Designing a minibinder against the flagellar protein FliJ

Target, FliJ: MKKFQFHMEKLLSYKGQLLDSEKMNLAVLNNLLRDAQERLESLEREQSRSKAEFESRMKEQITPVDCQVYASYESYIKEQIHICKMEIYEISEQIEKQVERVKNLKVETKSLETIKESRFVEYQKEGLKKSELLLDEFVSTARVMSEVF

Starting binder: MKGVKELTILFLNNVPNALNNDEGAEILIDHTVDLMADKVEEEKASKKDAIEYAEKQAKIATEEYAKTGSEEDTRKYKDIVRRFLEALRRELS

Here is the predicted structure of the unmutated complex.
Amino acid sequence: MKKFQFHMEKLLSYKGQLLDSEKMNLAVLNNLLRDAQERLESLEREQSRSKAEFESRMKEQITPVDCQVYASYESYIKEQIHICKMEIYEISEQIEKQVERVKNLKVETKSLETIKESRFVEYQKEGLKKSELLLDEFVSTARVMSEVF
Amino acid sequence: MKGVKELTILFLNNVPNALNNDEGAEILIDHTVDLMADKVEEEKASKKDAIEYAEKQAKIATEEYAKTGSEEDTRKYKDIVRRFLEALRRELS
Repeated sequence: MKKFQFHMEKLLSYKGQLLDSEKMNLAVLNNLLRDAQERLESLEREQSRSKAEFESRMKEQITPVDCQVYASYESYIKEQIHICKMEIYEISEQIEKQVERVKNLKVETKSLETIKESRFVEYQKEGLKKSELLLDEFVSTARVMSEVF
Repeated sequence: MKGVKELTILFLNNVPNALNNDEGAEILIDHTVDLMADKVEEEKASKKDAIEYAEKQAKIATEEYAKTGSEEDTRKYKDIVRRFLEALRRELS
């Protein structure tokens, strides 16, 4: 019985390797998103802390210089938050595109795997038929030989 | 309205420190209004009630300041308070 060979094996292997690579790219993007979201949360906590400090300073008579220092810091924090939100938006768009790429490769790979499985089942059926035919020929030949003699 | 009322009083107590520094006064107004808007939302307070309280307390604080402040300083106090109330009405409208 000949060894099973799938005529699209190299294409299946290539698509599988590409799928693994694109899944890795997606994982990297998800990590970048999580990191950016954590930075945003940290910046928002700092913004809240700064606002609370301003209120506390009002209780102790805030000076115009204190106001200017606070305003400068608040402006810096607002800018950092804006930059971070833009980064999150950009990463989110990249993730959407990467999810679609992974999805399409999964469909292609699954289709090839289904074809390969179908071919393997046919190969097994033909091997069993051939084994049964050879056994029947052996039995028939042995029976004829014993009847002649 | 506890936090909203407290911020109102804190603002009015700090106005004298900003009478001669317009940039400082503008910062004090803008950031106090922002803090008050946050408190109104957090406490689920009536925007109308917050504005009315601020108007009432501003009148009281202005009259009290006028008792000892110079005529010029009292005018500056009134101007900052007016700007505060206008900003507050805009923010809470």

The site on FliJ ran from K51 to K78, covering two helical stretches and the Q61–T63 loop between them. It offered nonpolar side chains (F54, M58, I62, P64, C67, Y70 and A71), bordered by charged and polar ones such as K51, E55, K59 and Q68. Helix 1 of the binder lay along target E55, M58, K59 and the loop, while helix 2 reached from target Q68 across F54 to K51. Below, residues numbered under 40 belong to the binder and higher ones to the target.

All structures were predicted, and every effect on binding was judged from those models, without measurement. Each mutant was compared with the parent sequence, meaning the best design up to that point.

Mutant 1. With L10Q, the modelled interface deteriorated. Like leucine, glutamine packed against target M58 and K59, but it put a polar amide beside the methionine, probably a poor match. Binder E6 also lost its salt bridge to K59, along with an unfavorable approach to E55. New contacts from binder L28 to C67 and from K39 to E55 did not compensate.

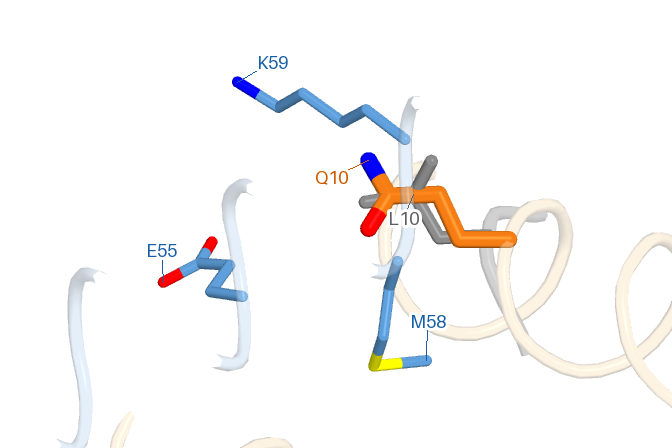
L10Q beside target E55, M58 and K59, with the old side chain gray, the new one orange and target residues blue, as in all the close-ups. Here and below, any dashes link polar atoms that lie close in one sampled model; a bond that most other predictions lack is treated as absent in the text.

Mutant 2. L7V + E23L + I27Q + K39D made the modelled interface much worse, and no reliable binding geometry emerged. In the parent, E23 had hydrogen-bonded to target Q68, and I27 had packed against C67, Q68 and A71. Leucine could not make that bond, glutamine made a nonpolar contact polar, and aspartate brought negative charge near target E55. Any of these might have contributed.

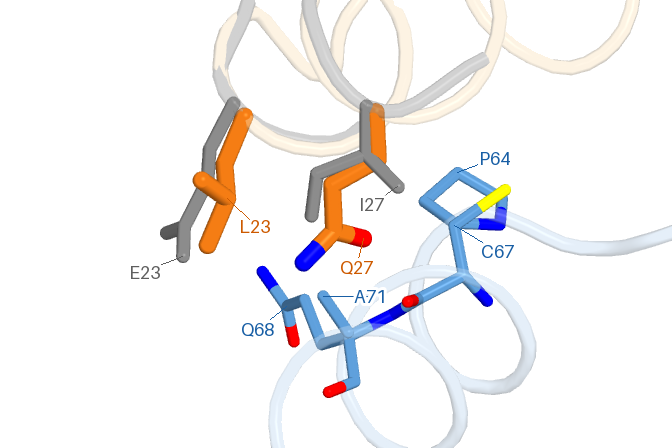
I27Q and E23L laid onto the parent's pose, with target P64, C67, Q68 and A71.

Mutant 3. L10W alone caused a large deterioration, leaving the predicted placement of the binder uncertain. Leucine had fitted against target M58 and K59. Tryptophan is also hydrophobic, so the likely difficulty was a rigid double ring too large for the space between helix 1 and the target.

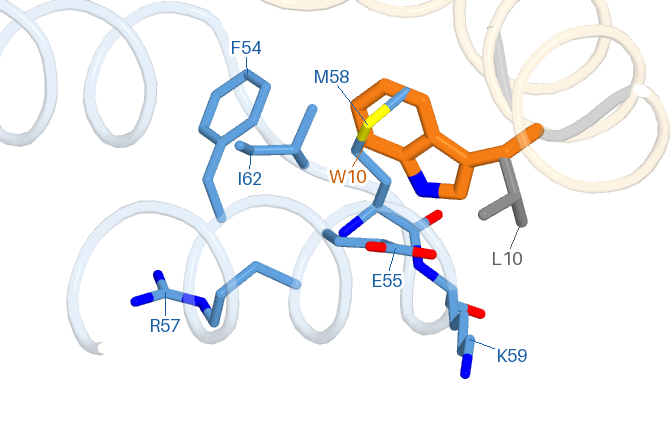
L10W superposed on the parent complex, among target F54, E55, R57, M58, K59 and I62.

Mutant 4. After N17E, the modelled interface was essentially unchanged. Asparagine had hydrogen-bonded to target Q61 and the backbone of I62, whereas glutamate only grazed the loop. Binder N14 also stopped packing against I62. The bonds from position 17 apparently added little, perhaps because water could satisfy the same groups. The change was not kept.

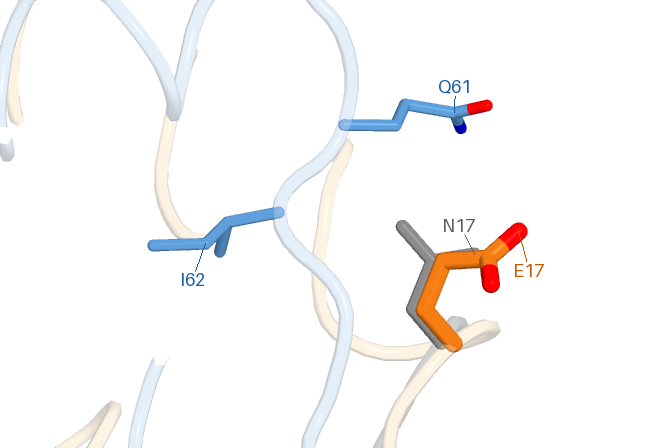
N17E next to target Q61 and I62.

Mutant 5. Under E6L + F11V + N14S + L35V, the modelled interface deteriorated sharply, and the binder found no convincing position. The parent's N14 had hydrogen-bonded to the backbone of target M58 and I62, which the shorter serine might not reach. Leucine could not reproduce the salt bridge from E6 to K59, and valine offered less surface than L35 to target K51 and F54. These effects could not be separated.

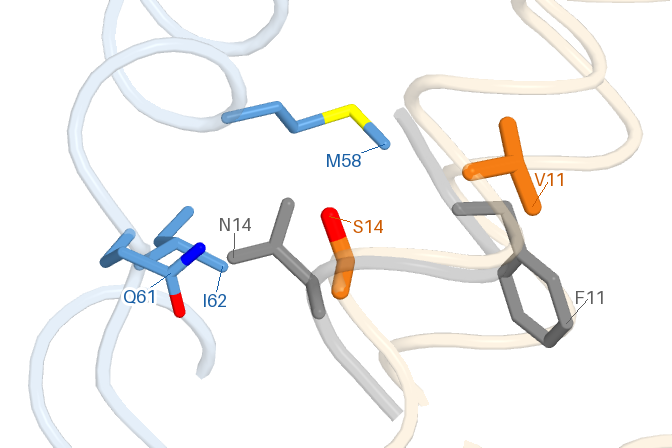
N14S and F11V placed on the parent's pose, near target M58, Q61 and I62.

Mutant 6. F11W + I27V + H31Y + D38R gave a far poorer model, with no dependable arrangement of the two chains. Binder H31 had rested against target F54 and Y70, where the larger tyrosine may have been crowded. Arginine at 38 replaced a salt-bridge partner of target K51 with a like charge. Enlarging F11 and trimming I27 added further possible causes.

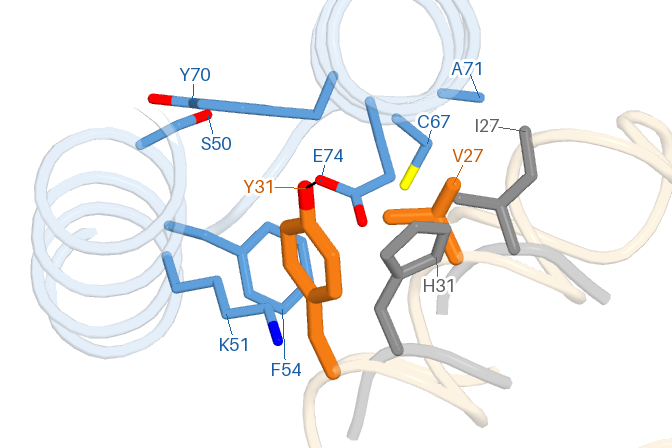
H31Y and I27V, with target S50, K51, F54, C67, Y70, A71 and E74.

Mutant 7. A18F improved the modelled interface. Alanine, on helix 1, had scarcely reached target P64, but phenylalanine packed against I62, T63, P64 and C67. The ring probably helped by covering a largely nonpolar patch that a methyl group left open. Binder L28 also gained contact with C67, while E23 lost its hydrogen bond and packing with Q68. This mutant became the parent sequence.

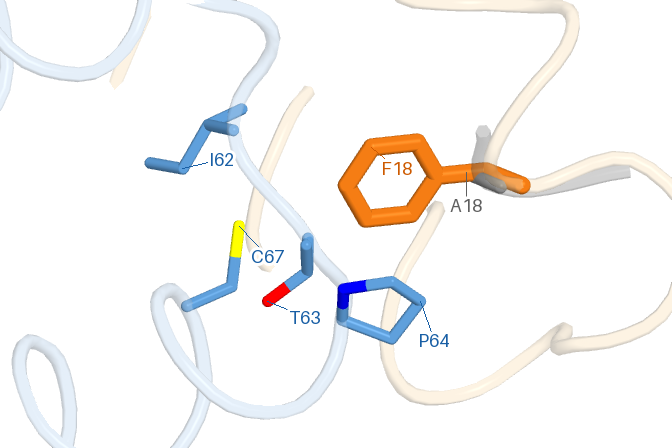
A18F against target I62, T63, P64 and C67.

Mutant 8. L7N + F18I + I27W + D38Q brought a steep decline, and the complex could not be predicted with confidence. Branched isoleucine may have covered the target loop less well than the flat ring of F18, while tryptophan demanded more room than I27 beside C67 and A71. Neutral glutamine also gave up the salt bridge to target K51. No one change could be blamed.

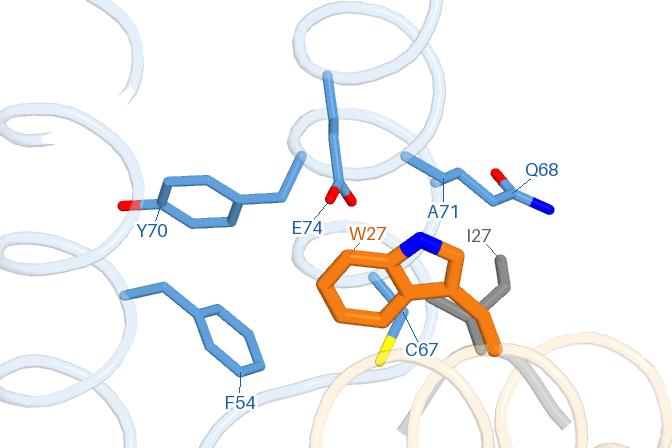
I27W among target F54, C67, Q68, Y70, A71 and E74.

Mutant 9. With L7Y + F11V + N17T + G24I, the modelled interface deteriorated greatly, although the binder still docked. Y7 packed against target E55 as leucine had. T17 kept the hydrogen bond to Q61 and touched P64, but lost the bond to the I62 backbone. I24 packed against P64, C67 and Q68, which glycine had hardly approached. Elsewhere, binder N21 left P64 and E6 lost its salt bridge to K59. These mixed gains and losses did not readily explain so large a decline.

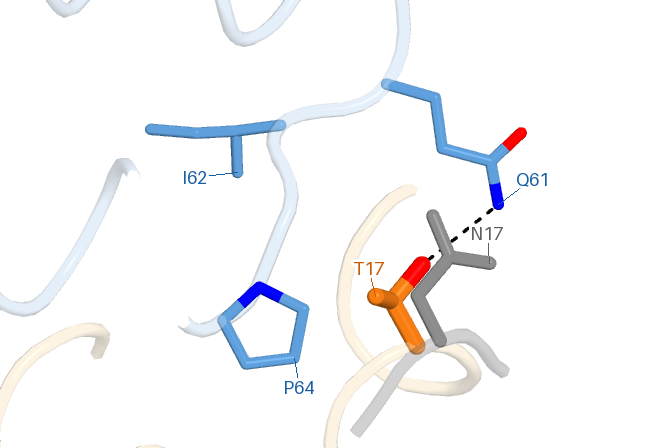
N17T beside target Q61, I62 and P64.

Mutant 10. E6R + L7E + E23K + G24K left the modelled interface far worse and the docking unresolved. Arginine put positive charge where E6 had paired with target K59, and glutamate put negative charge where L7 had lain against E55. Repulsion at both places was plausible, as was crowding from a long lysine replacing glycine near target P64.

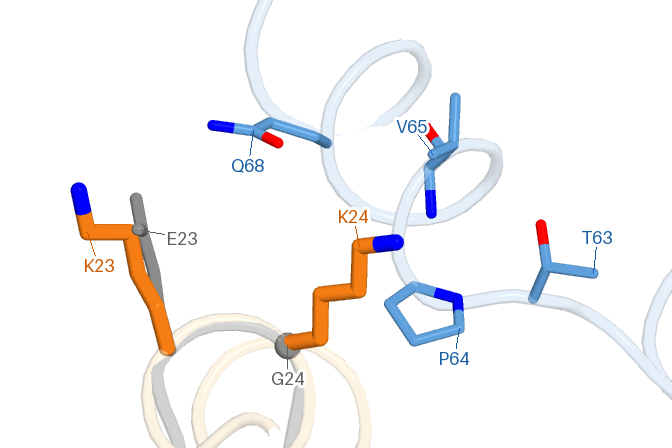
G24K and E23K overlaid on the parent complex, with target T63, P64, V65 and Q68.

Mutant 11. A severe deterioration followed N13L + N17R + I27M + L35Q, with no trustworthy model of the bound state. Binder N13 and N17 had both hydrogen-bonded to target Q61. Since N17E had shown the bonds from position 17 to be dispensable, their loss alone was an unlikely cause. The bulk of arginine, altered packing at 27, or polar glutamine against target F54 might have mattered more.

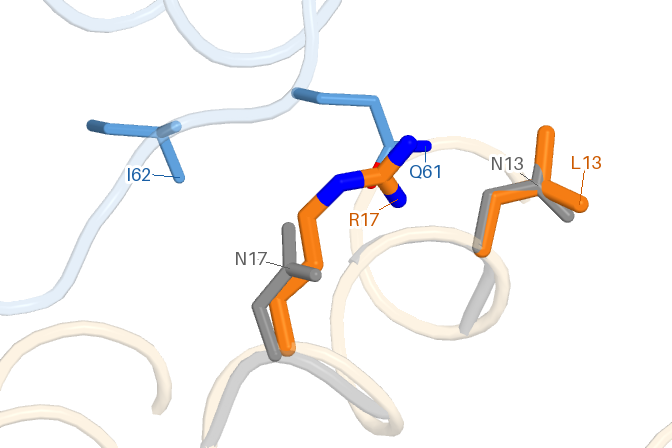
N17R and N13L set onto the parent's pose, beside target Q61 and I62.

Mutant 12. For L10W + F18D + G24Y + K39L, the modelled interface was again much worse, and the binder's position was indeterminate. L10W had already been enough to cause this in the starting design. In addition, aspartate replaced the F18 ring with a charge on a nonpolar patch, and leucine removed the salt bridge that K39 made to target E55 in this parent.

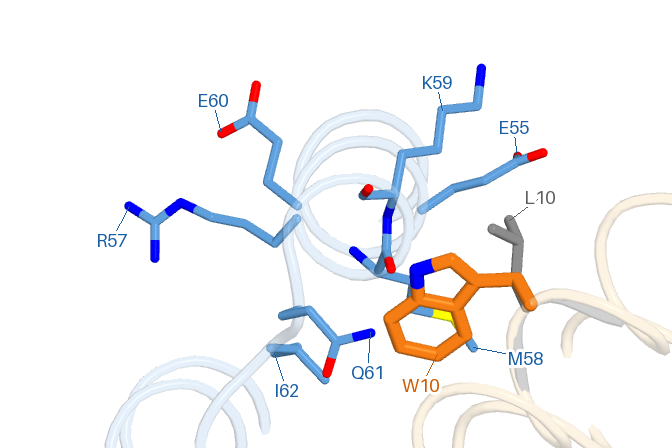
L10W laid onto the parent's pose, with target E55, R57, M58, K59, E60, Q61 and I62.

Mutant 13. L7Q + G24P + L35K + K39R caused the modelled interface to deteriorate. Q7 hydrogen-bonded to target E55, and K35 formed a salt bridge with it, while R39 found no stable partner. P24 packed against P64 and Q68. However, the packing of L35 against target K51 and F54 disappeared, as did that of N14 against I62 and H31 against Y70. The new polar contacts seemed a poor exchange, although proline might also have strained helix 2.

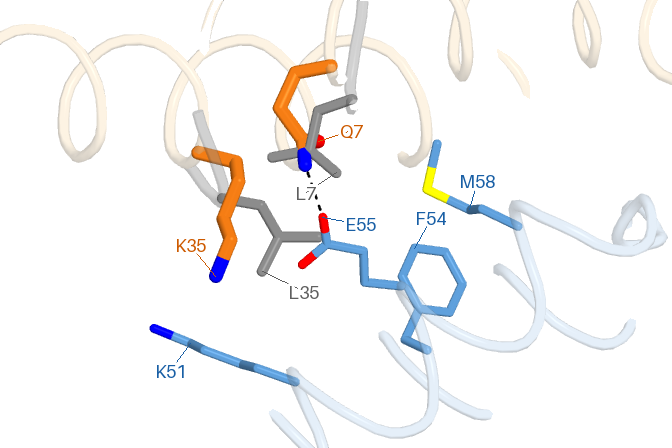
L35K and L7Q near target K51, F54, E55 and M58.

Mutant 14. D38E made no appreciable difference to the modelled interface. Glutamate preserved the salt bridge to target K51 and added some packing against it, while binder L35 lost contact with E55. Either acid evidently suited the position, probably because lysine is flexible enough to meet both. The parent sequence was retained.

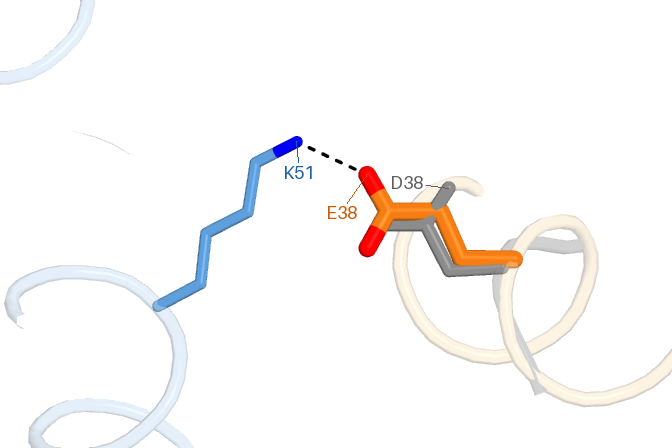
D38E with target K51.

Mutant 15. With L10A + L28Y + H31V + K39R, the modelled interface improved. On helix 2, Y28 extended the old leucine contact with target C67 to include M58 and I62. V31 kept the contacts with F54 and Y70 and added A71, and R39 maintained the salt bridge to E55. On helix 1, A10 touched M58 but no longer K59, and L7 now reached M58. Binder E6 moved clear of the like-charged E55, while N13 and N17 lost their hydrogen bonds to Q61. Better coverage of the nonpolar surface was a plausible cause, though no single change could be credited. All four were carried into the new parent sequence.

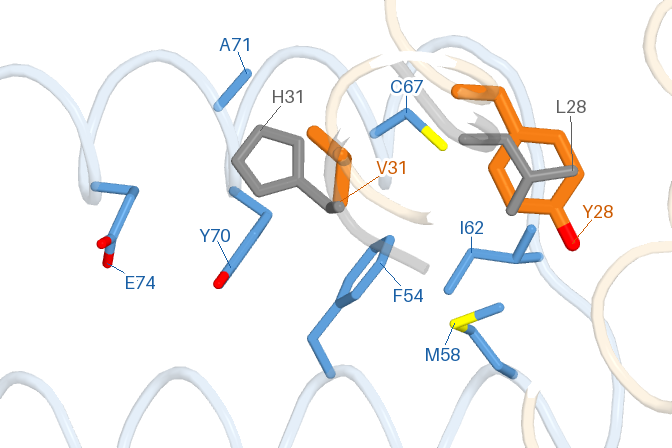
H31V and L28Y among target F54, M58, I62, C67, Y70, A71 and E74.

Mutant 16. L7A + N14K + V31F + D34Y produced a marked deterioration, with no credible docking. Alanine shortened a side chain that had reached target E55 and M58, and lysine removed the N14 amide that bonded to the target backbone. Phenylalanine may have overfilled the space beside target F54 and Y70, as suspected for tyrosine in mutant 6, but neither ring was tested alone. D34 had made only marginal contact with K78.

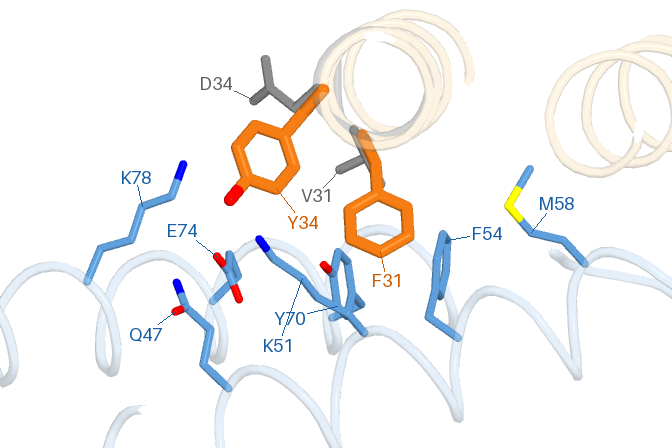
V31F and D34Y superposed on the parent complex, with target Q47, K51, F54, M58, Y70, E74 and K78.

Mutant 17. On introducing E6R + F11Y + T32K + L35R, the modelled interface deteriorated badly, and the prediction settled on no firm placement. Arginine at 6 again faced target K59 with a like charge. Arginine at 35 replaced a leucine packed against K51, F54 and E55, and lysine at 32 brought charge near M58. Repulsion and the burial of charge were both possible causes.

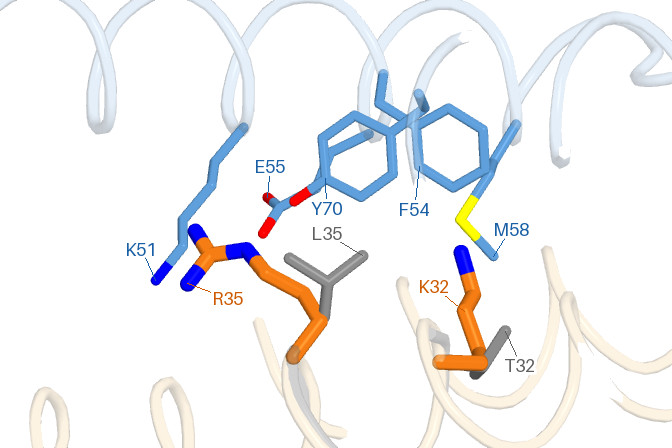
L35R and T32K placed on the parent's pose, near target K51, F54, E55, M58 and Y70.

The best design was mutant 15, which carried L10A + A18F + L28Y + H31V + K39R relative to the start. Its interface was predicted with confidence and was far better than that of the starting binder.

Final binder: MKGVKELTIAFLNNVPNFLNNDEGAEIYIDVTVDLMADRVEEEKASKKDAIEYAEKQAKIATEEYAKTGSEEDTRKYKDIVRRFLEALRRELS

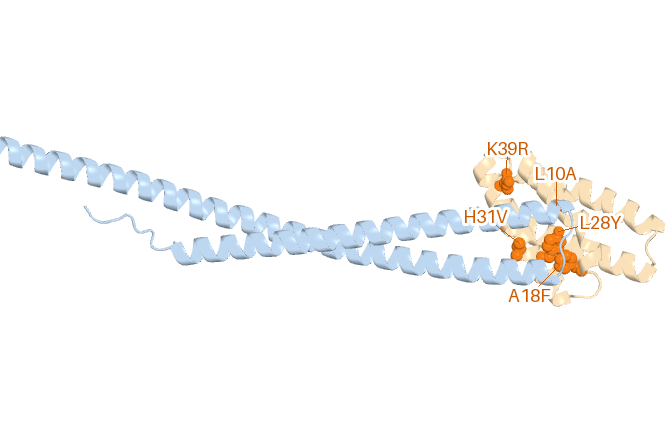
The whole final complex, with the target pale blue, the binder pale orange and side chains that differ from the start shown as orange spheres.

For this site on FliJ, the predictions favor close coverage of the nonpolar surface. The clearest evidence is for phenylalanine at binder position 18, against target I62, T63, P64 and C67. The best model also has tyrosine at 28 across M58, I62 and C67, valine at 31 against F54, Y70 and A71, and alanine at 10 beside M58, although these were tested only as a group. Leucines at 7 and 35 and isoleucine at 27 complete the packing.

Around this core, the models favor keeping asparagine at 14 for the target backbone, an acid at 6 for K59, either acid at 38 for K51, and a basic residue at 39 for E55. Hydrogen bonds to target Q61 and Q68 appear dispensable. Glutamine and especially tryptophan are disfavored at position 10. On the weaker evidence of combined changes, the predictions also argue against large rings at 27 or 31, polar or charged replacements at 18 or 35, and like charges facing target K51, E55 or K59.